Researcher: The target is a peptidase A2 domain-containing protein, with this sequence: MGFTYVEITVYNPADLTSWRKIELLVDSGALFTAIPRGLLEELGLTPVARRRLKVFGGDIIERDIGGAVVEHEGKRAVVPIIFGDAEDIPVLGATALESLGYQLDPVTKELKPIELLMLMIQENRG

The starting minibinder is: EFKEALHIYKVVFPDSLARLKEMERTGFFKSGDKAEDLRIEIDVFEEFREKLRKILIVMEYLENQ

Predicted starting complex, target first:
């Protein structure tokens, strides 16, 4: 089973000069994007809520959640972010993929813009 | 700097929120647990939007001093 990693630029939307790059595991089965708390705090991001979340395996955890701007290859989105503990794996979740307009290509293991997939379908029909 | 932050708030943020709401509306996740998590994420996202709006009001004021 191959893993897909992507380098994402994370911004504080209130101060776009404050940014960091991070490699995230693409996990379309995970809803939320998780980024290490230390990185988010270095950007000046603070949580807006603390929520109970159900993890794989059925356990319930509590995590701080906030928001950030994420960017990949010129595409930007504002996404909710879990402030990850040291034990959390940094991941790019399903909502971030959708907000950036990407789909994970199961053949190439690459992120593909959804717009390209829709255009290719139209051409095959015409 | 302020113009770029305003673009994020006025253009990028609403587009991202609309995509999340469409995921919820169409039942993108059929599992009850993941559907509830998506609702939580949308609620948190809207709280973050309001926080950012307040920050931008202050930034706009300072820009015009």
């Amino acid at each position: 089973m191959g893993f897909t990693y992507v380098e994402i630029t994370v911004y504080n939307p209130a101060d776009l000069t404050s940014w960091r790059k991070i490699e995230l595991l693409v996990d379309s089965g995970a809803l939320f994007t998780a980024i290490p708390r230390g990185l988010l705090e270095e950007l000046g991001l603070t949580p807006v809520a603390r929520r109970r979340l159900k993890v794989f395996g059925g356990d319930i955890i509590e995590r701080d959640i906030g928001g950030a701007v994420v960017e990949h290859e010129g595409k930007r989105a504002v996404v909710p972010i879990i402030f990850g503990d040291a034990e959390d794996i940094p991941v790019l979740g399903a909502t971030a993929l959708e907000s950036l307009g990407y789909q994970l290509d199961p053949v190439t293991k690459e992120l593909k813009p959804i717009e390209l997939l829709m255009l290719m379908i139209q051409e095959n029909r015409g | 700097e302020f113009k770029e932050a305003l673009h994020i708030y006025k253009v990028v943020f609403p587009d991202s929120l609309a995509r999340l709401k469409e995921m919820e509306r169409t039942g993108f996740f059929k599992s009850g647990d993941k559907a509830e998590d998506l609702r939580i994420e949308i609620d948190v996202f809207e709280e973050f939007r309001e926080k950012l709006r307040k920050i931008l009001i202050v930034m706009e004021y300072l820009e015009n001093q």

Modeller: Every structure and outcome here comes from a computational prediction, not from an assay.

Researcher: The first design changes the binder's phenylalanine 48 to leucine and lysine 51 to glutamate. What happens?

Modeller: Both sit on helix 2, where Phe48 rests against the target's Pro13, Val48, Gly67 and Val78, and Lys51 hydrogen-bonds to its Thr46. Predicted affinity is lower than for the starting design, which remains the template. No reliable pose emerges; lost ring packing or a lost hydrogen bond could be responsible.

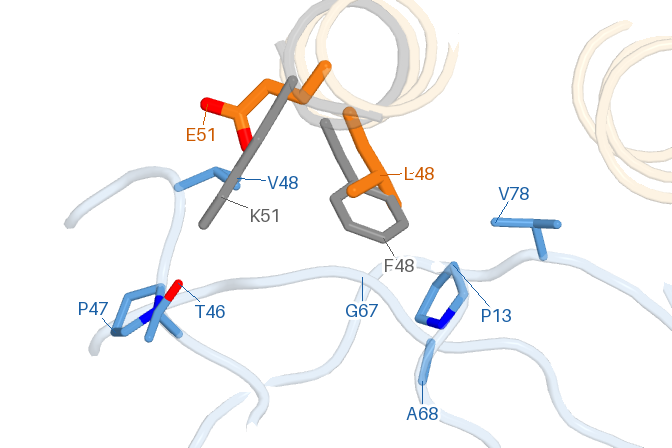
Phenylalanine 48 to leucine and lysine 51 to glutamate, with old side chains gray, new ones orange, and target residues including Pro13, Thr46 and Val78 blue. Each close-up shows one of several predicted models, with close polar atoms joined by dashes; only those that persist from model to model count as bonds in the text.

Researcher: What about leucine 38 to isoleucine with phenylalanine 48 to tryptophan?

Modeller: Leu38, also on helix 2, touches the target's Leu31, while Phe48 covers that same nonpolar patch. Predicted binding is much weaker, and the binder's placement is uncertain. Tryptophan may be too bulky, or the beta-branched isoleucine may suit the helix poorly.

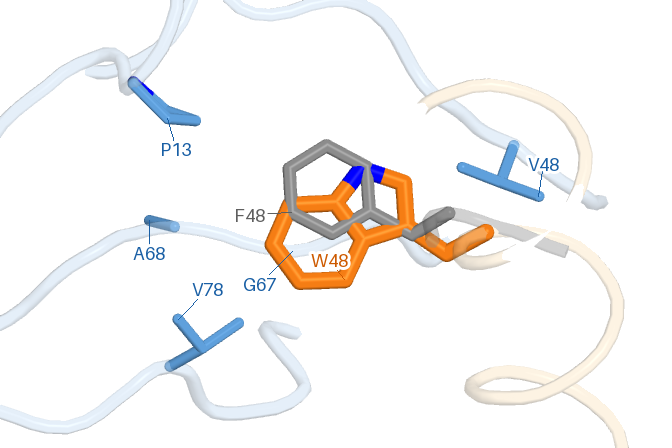
Phenylalanine 48 to tryptophan, with target Pro13, Val48, Gly67 and Val78.

Researcher: And glutamate 1 to phenylalanine with phenylalanine 28 to serine?

Modeller: Glu1, at the binder's tip, lies near the like-charged target Asp15, and the loop residue Phe28 leans on target Glu98. The pair is expected to reduce affinity. There is no dependable pose to inspect, but serine may give up useful packing from the ring.

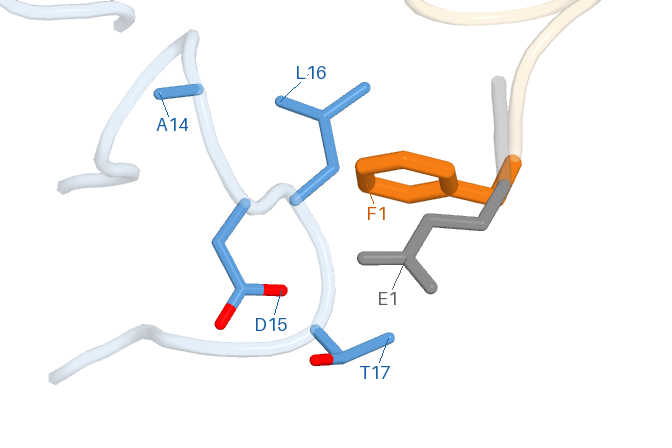
Glutamate 1 to phenylalanine, with target Ala14, Asp15, Leu16 and Thr17.

Researcher: How does glutamate 1 to serine do alone?

Modeller: This takes away the negative charge beside target Asp15. Predicted binding is essentially unchanged, so the template stays. Ser1 makes no lasting contact, and the binder loses Glu4's salt bridge to target Arg76 and Leu52's contact with target Ala14. Relieving the repulsion apparently brings little net benefit.

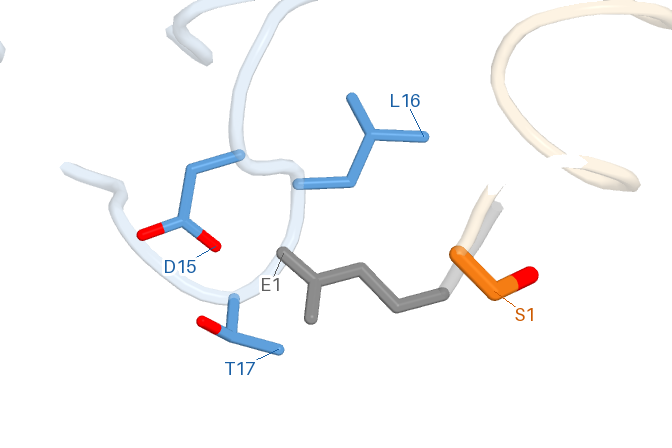
Glutamate 1 to serine, with target Asp15, Leu16 and Thr17.

Researcher: What comes of aspartate 15 to glutamate and aspartate 33 to serine in the binder?

Modeller: Its Asp15, on helix 1, only grazes target Ser99, and Asp33, on helix 2, has no consistent partner. Predicted binding is reduced, with no trustworthy pose. The old contacts don't explain this result.

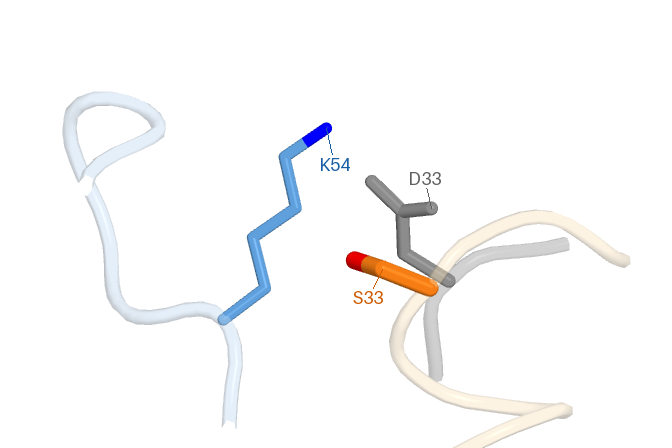
Aspartate 33 to serine, with target Lys54.

Researcher: Next is phenylalanine 28 to glycine with leucine 38 to glutamine.

Modeller: Phe28 meets target Glu98, and Leu38 meets target Leu31. Predicted affinity is far lower, and the binder cannot be placed with confidence. Both mutations remove hydrophobic surface, and glycine may also loosen the loop, so either could carry the cost.

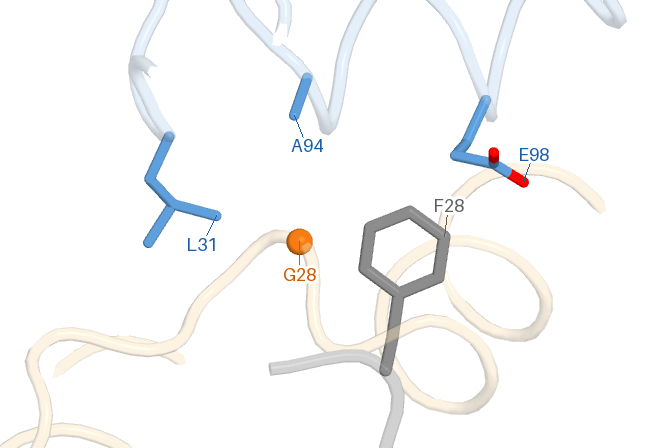
Phenylalanine 28 to glycine, laid onto the template's pose, with target Leu31, Ala94 and Glu98.

Researcher: What does lysine 51 to histidine do?

Modeller: Lys51 donates a hydrogen bond to target Thr46. This mutation alone is expected to reduce affinity. The new contacts are uncertain, but histidine is shorter and mostly uncharged, so it may not reach the threonine as the flexible lysine does.

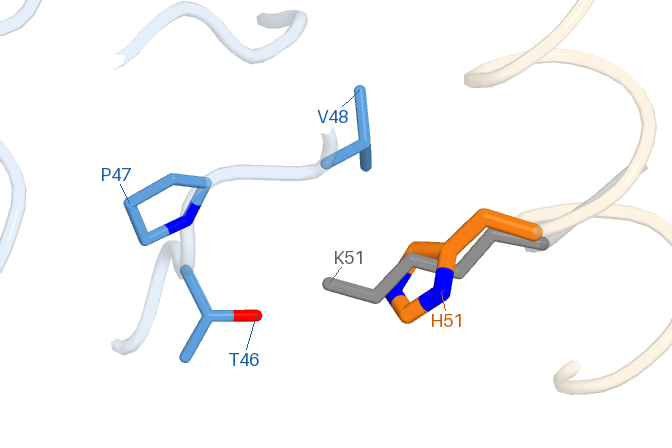
Lysine 51 to histidine, with target Thr46, Pro47 and Val48.

Researcher: And glutamate 1 to serine together with phenylalanine 13 to leucine?

Modeller: Glu1 is near target Asp15, and Phe13, on helix 1, presses against Val78 in a target strand. Predicted binding is much stronger, and this design becomes the template, carrying both mutations forward. Leu13 still touches Val78, Ser1 has no steady partner, and the binder's Glu47 gains contact with target Val48. A few contacts disappear, including that of binder Phe45 with target Val79. Since the serine made little difference alone, leucine probably accounts for the gain, perhaps because a smaller side chain seats more comfortably against the strand.

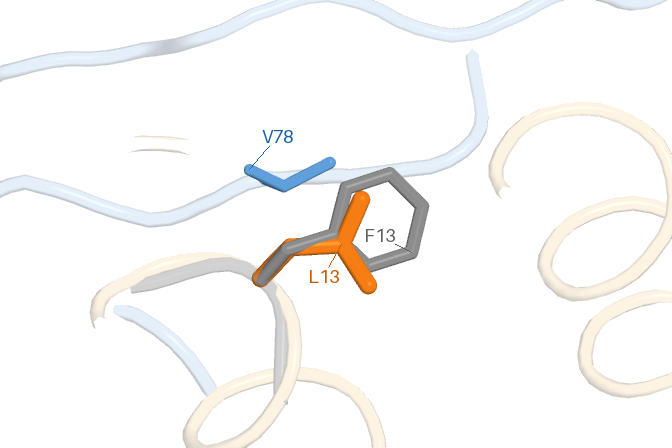
Phenylalanine 13 to leucine, with target Val78.

Researcher: From that template, what about leucine 13 to tyrosine and glutamate 22 to valine?

Modeller: Leu13 contacts target Val78, while Glu22, further along helix 1, has no stable contact. Predicted affinity is much lower. Tyr13 still meets Val78 and Val22 brushes target Met120, but the binder's Phe48 loses target Pro13, even as other contacts form. A ring at position 13 may again crowd the interface, though the valine could contribute.

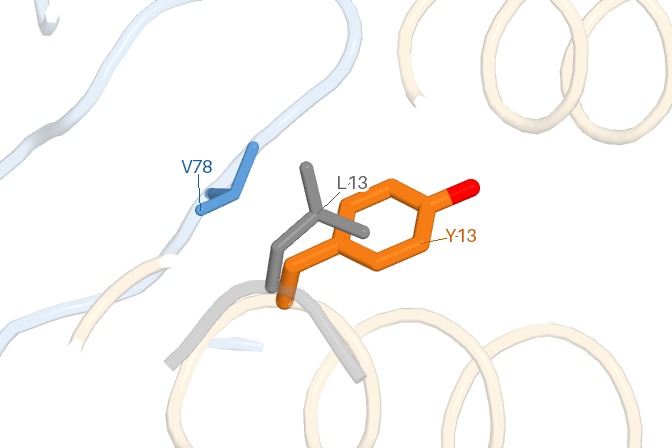
Leucine 13 to tyrosine, with target Val78.

Researcher: How about methionine 23 to leucine?

Modeller: Met23, on helix 1, lies against Thr95 and Glu98 in a target helix. Predicted affinity is about the same, and the template keeps methionine. Leu23 touches only Glu98, and the binder's Arg19 trades its hydrogen bond to that residue's backbone for packing. Either hydrophobic side chain seems adequate here.

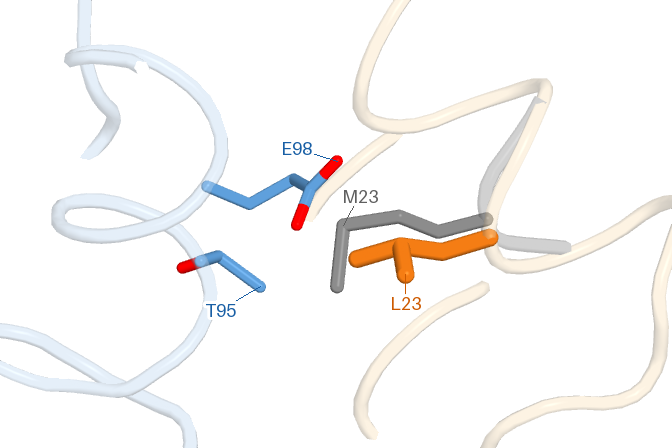
Methionine 23 to leucine, with target Thr95 and Glu98.

Researcher: What follows from leucine 20 to arginine with phenylalanine 45 to tyrosine?

Modeller: Leu20, on helix 1, contacts target Thr95, and Phe45, on helix 2, sits against target Val78 and Pro80. Together the mutations are expected to reduce affinity sharply, and no convincing pose remains. Both put polar groups into largely nonpolar packing, where shedding water is probably costly.

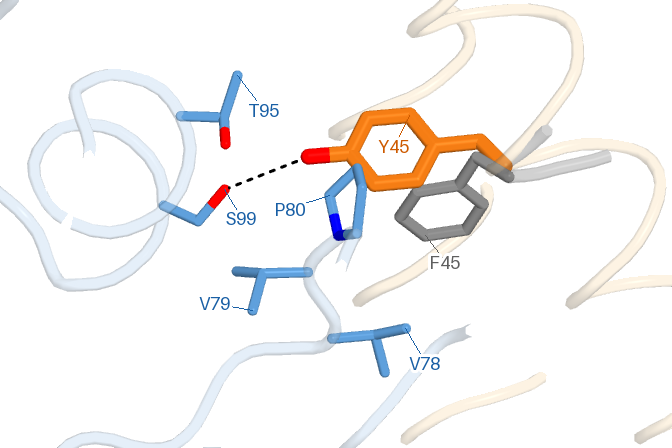
Phenylalanine 45 to tyrosine, with target Val78, Val79, Pro80, Thr95 and Ser99.

Researcher: And phenylalanine 45 to leucine by itself?

Modeller: That replaces the ring lying on target Val78 and Pro80. Predicted binding is improved, making this the new template. Leu45 keeps both contacts and adds target Val79. The binder's Ile8, Glu41 and Val44 also pick up target Pro13, Leu31 and Gly66, respectively, although Val44 leaves target Arg51. The compact leucine may follow the strand's surface better and let both helices settle.

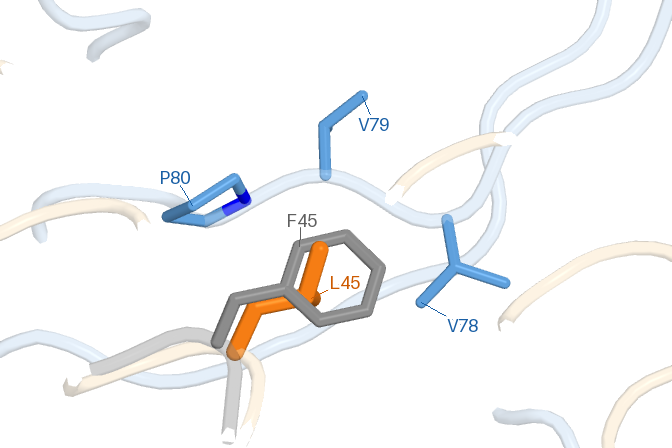
Phenylalanine 45 to leucine, with target Val78, Val79 and Pro80.

Researcher: What about isoleucine 8 to lysine and serine 16 to glutamine?

Modeller: Both are on helix 1. Ile8 nestles among target Pro13, Leu16 and Val69, while Ser16 touches target Val78 and hydrogen-bonds to its backbone. Predicted binding is far weaker, with the pose left unresolved. Lysine may bury a charge in a hydrophobic patch, and glutamine may be too long to keep the backbone bond; their effects can't be separated.

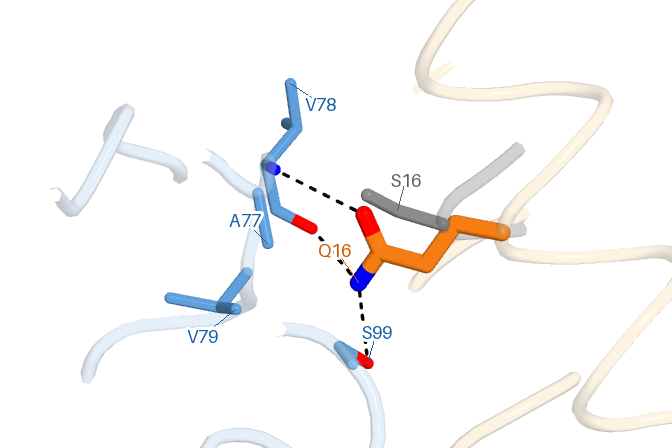
Serine 16 to glutamine, with target Ala77, Val78, Val79 and Ser99.

Researcher: Next comes glutamate 41 to alanine with glutamate 47 to arginine.

Modeller: On helix 2, Glu41 contacts target Leu31, Phe32, Pro80 and Thr95, hydrogen-bonding to the threonine. Glu47 touches target Val48 and forms a salt bridge with target Arg51. Predicted binding is roughly unchanged, so neither mutation is kept. Ala41 retains Phe32 and Pro80, and Arg47 retains Val48 but puts a positive charge near Arg51. The binder's Asp43 now pairs with Arg51, which may compensate.

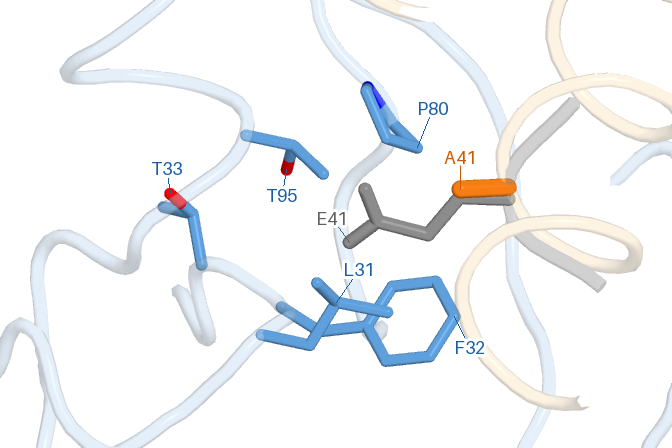
Glutamate 41 to alanine, with target Leu31, Phe32, Pro80 and Thr95.

Researcher: What does glutamate 41 to alanine do on its own?

Modeller: It removes the same hydrogen bond to target Thr95 while leaving the binder's Glu47 in place. Predicted affinity hardly moves, and the template stays. Ala41 again touches target Phe32 and Pro80, and the binder's Ser16 gains a backbone hydrogen bond to target Ser99. The bond to Thr95 therefore looks dispensable.

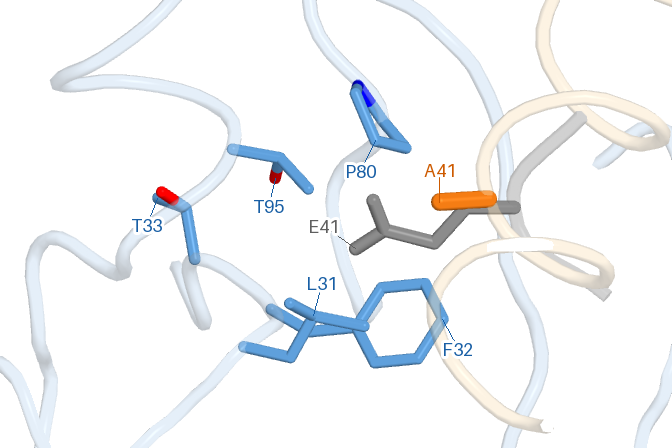
Glutamate 41 to alanine alone, with target Leu31, Phe32, Pro80 and Thr95.

Researcher: And glutamate 41 to aspartate with glutamate 47 to aspartate?

Modeller: These shorten the side chains that bond to target Thr95 and Arg51 while keeping their charges. Predicted binding is greatly reduced. Asp41 still bonds to Thr95 and now pairs with Arg51, but loses target Leu31. Asp47 keeps target Val48 without its salt bridge, and the binder's Arg19 loses its bond to the backbone of target Glu98. Since alanine is tolerated at 41, and arginine at 47 alongside it, shortening or a lost bridge alone is an unlikely explanation. Aspartate may place its charge awkwardly or destabilize helix 2.

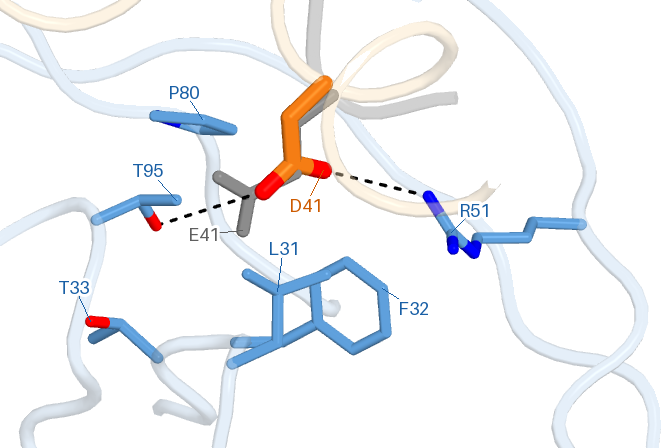
Glutamate 41 to aspartate, with target Phe32, Arg51, Pro80 and Thr95.

Researcher: Which design comes out best overall?

Modeller: The one combining glutamate 1 to serine, phenylalanine 13 to leucine and phenylalanine 45 to leucine. Its predicted affinity is far higher than the starting design's, and its interface is modelled with confidence. Its sequence is: SFKEALHIYKVVLPDSLARLKEMERTGFFKSGDKAEDLRIEIDVLEEFREKLRKILIVMEYLENQ

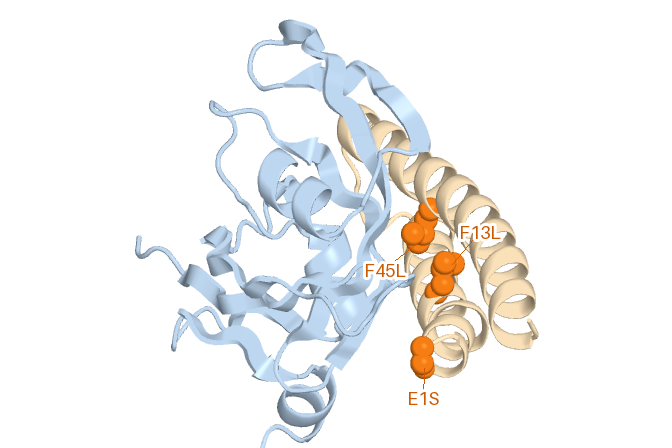
The whole final complex, with the target pale blue, the binder pale orange, and the side chains that differ from the start as orange spheres.

Researcher: So what does this target want from a binder?

Modeller: The predictions favor compact hydrophobic side chains against the target's Val78 to Pro80 strand, with leucine preferred over aromatic rings at binder positions 13 and 45. They also favor Lys51 over histidine for reaching target Thr46.

Around that core, they support keeping the binder's hydrophobic Ile8, Leu20 and Leu38, the rings of Phe28 and Phe48, and a small Ser16 bonded to the target's backbone, although each of these changes only alongside another mutation. There is more freedom at position 1, which takes glutamate or serine, at 23, which takes methionine or leucine, and at 41, which takes glutamate or alanine.

The predictions argue against charged or polar groups in the nonpolar patches, extra bulk along the central strand, and shortening both Glu41 and Glu47 to aspartate.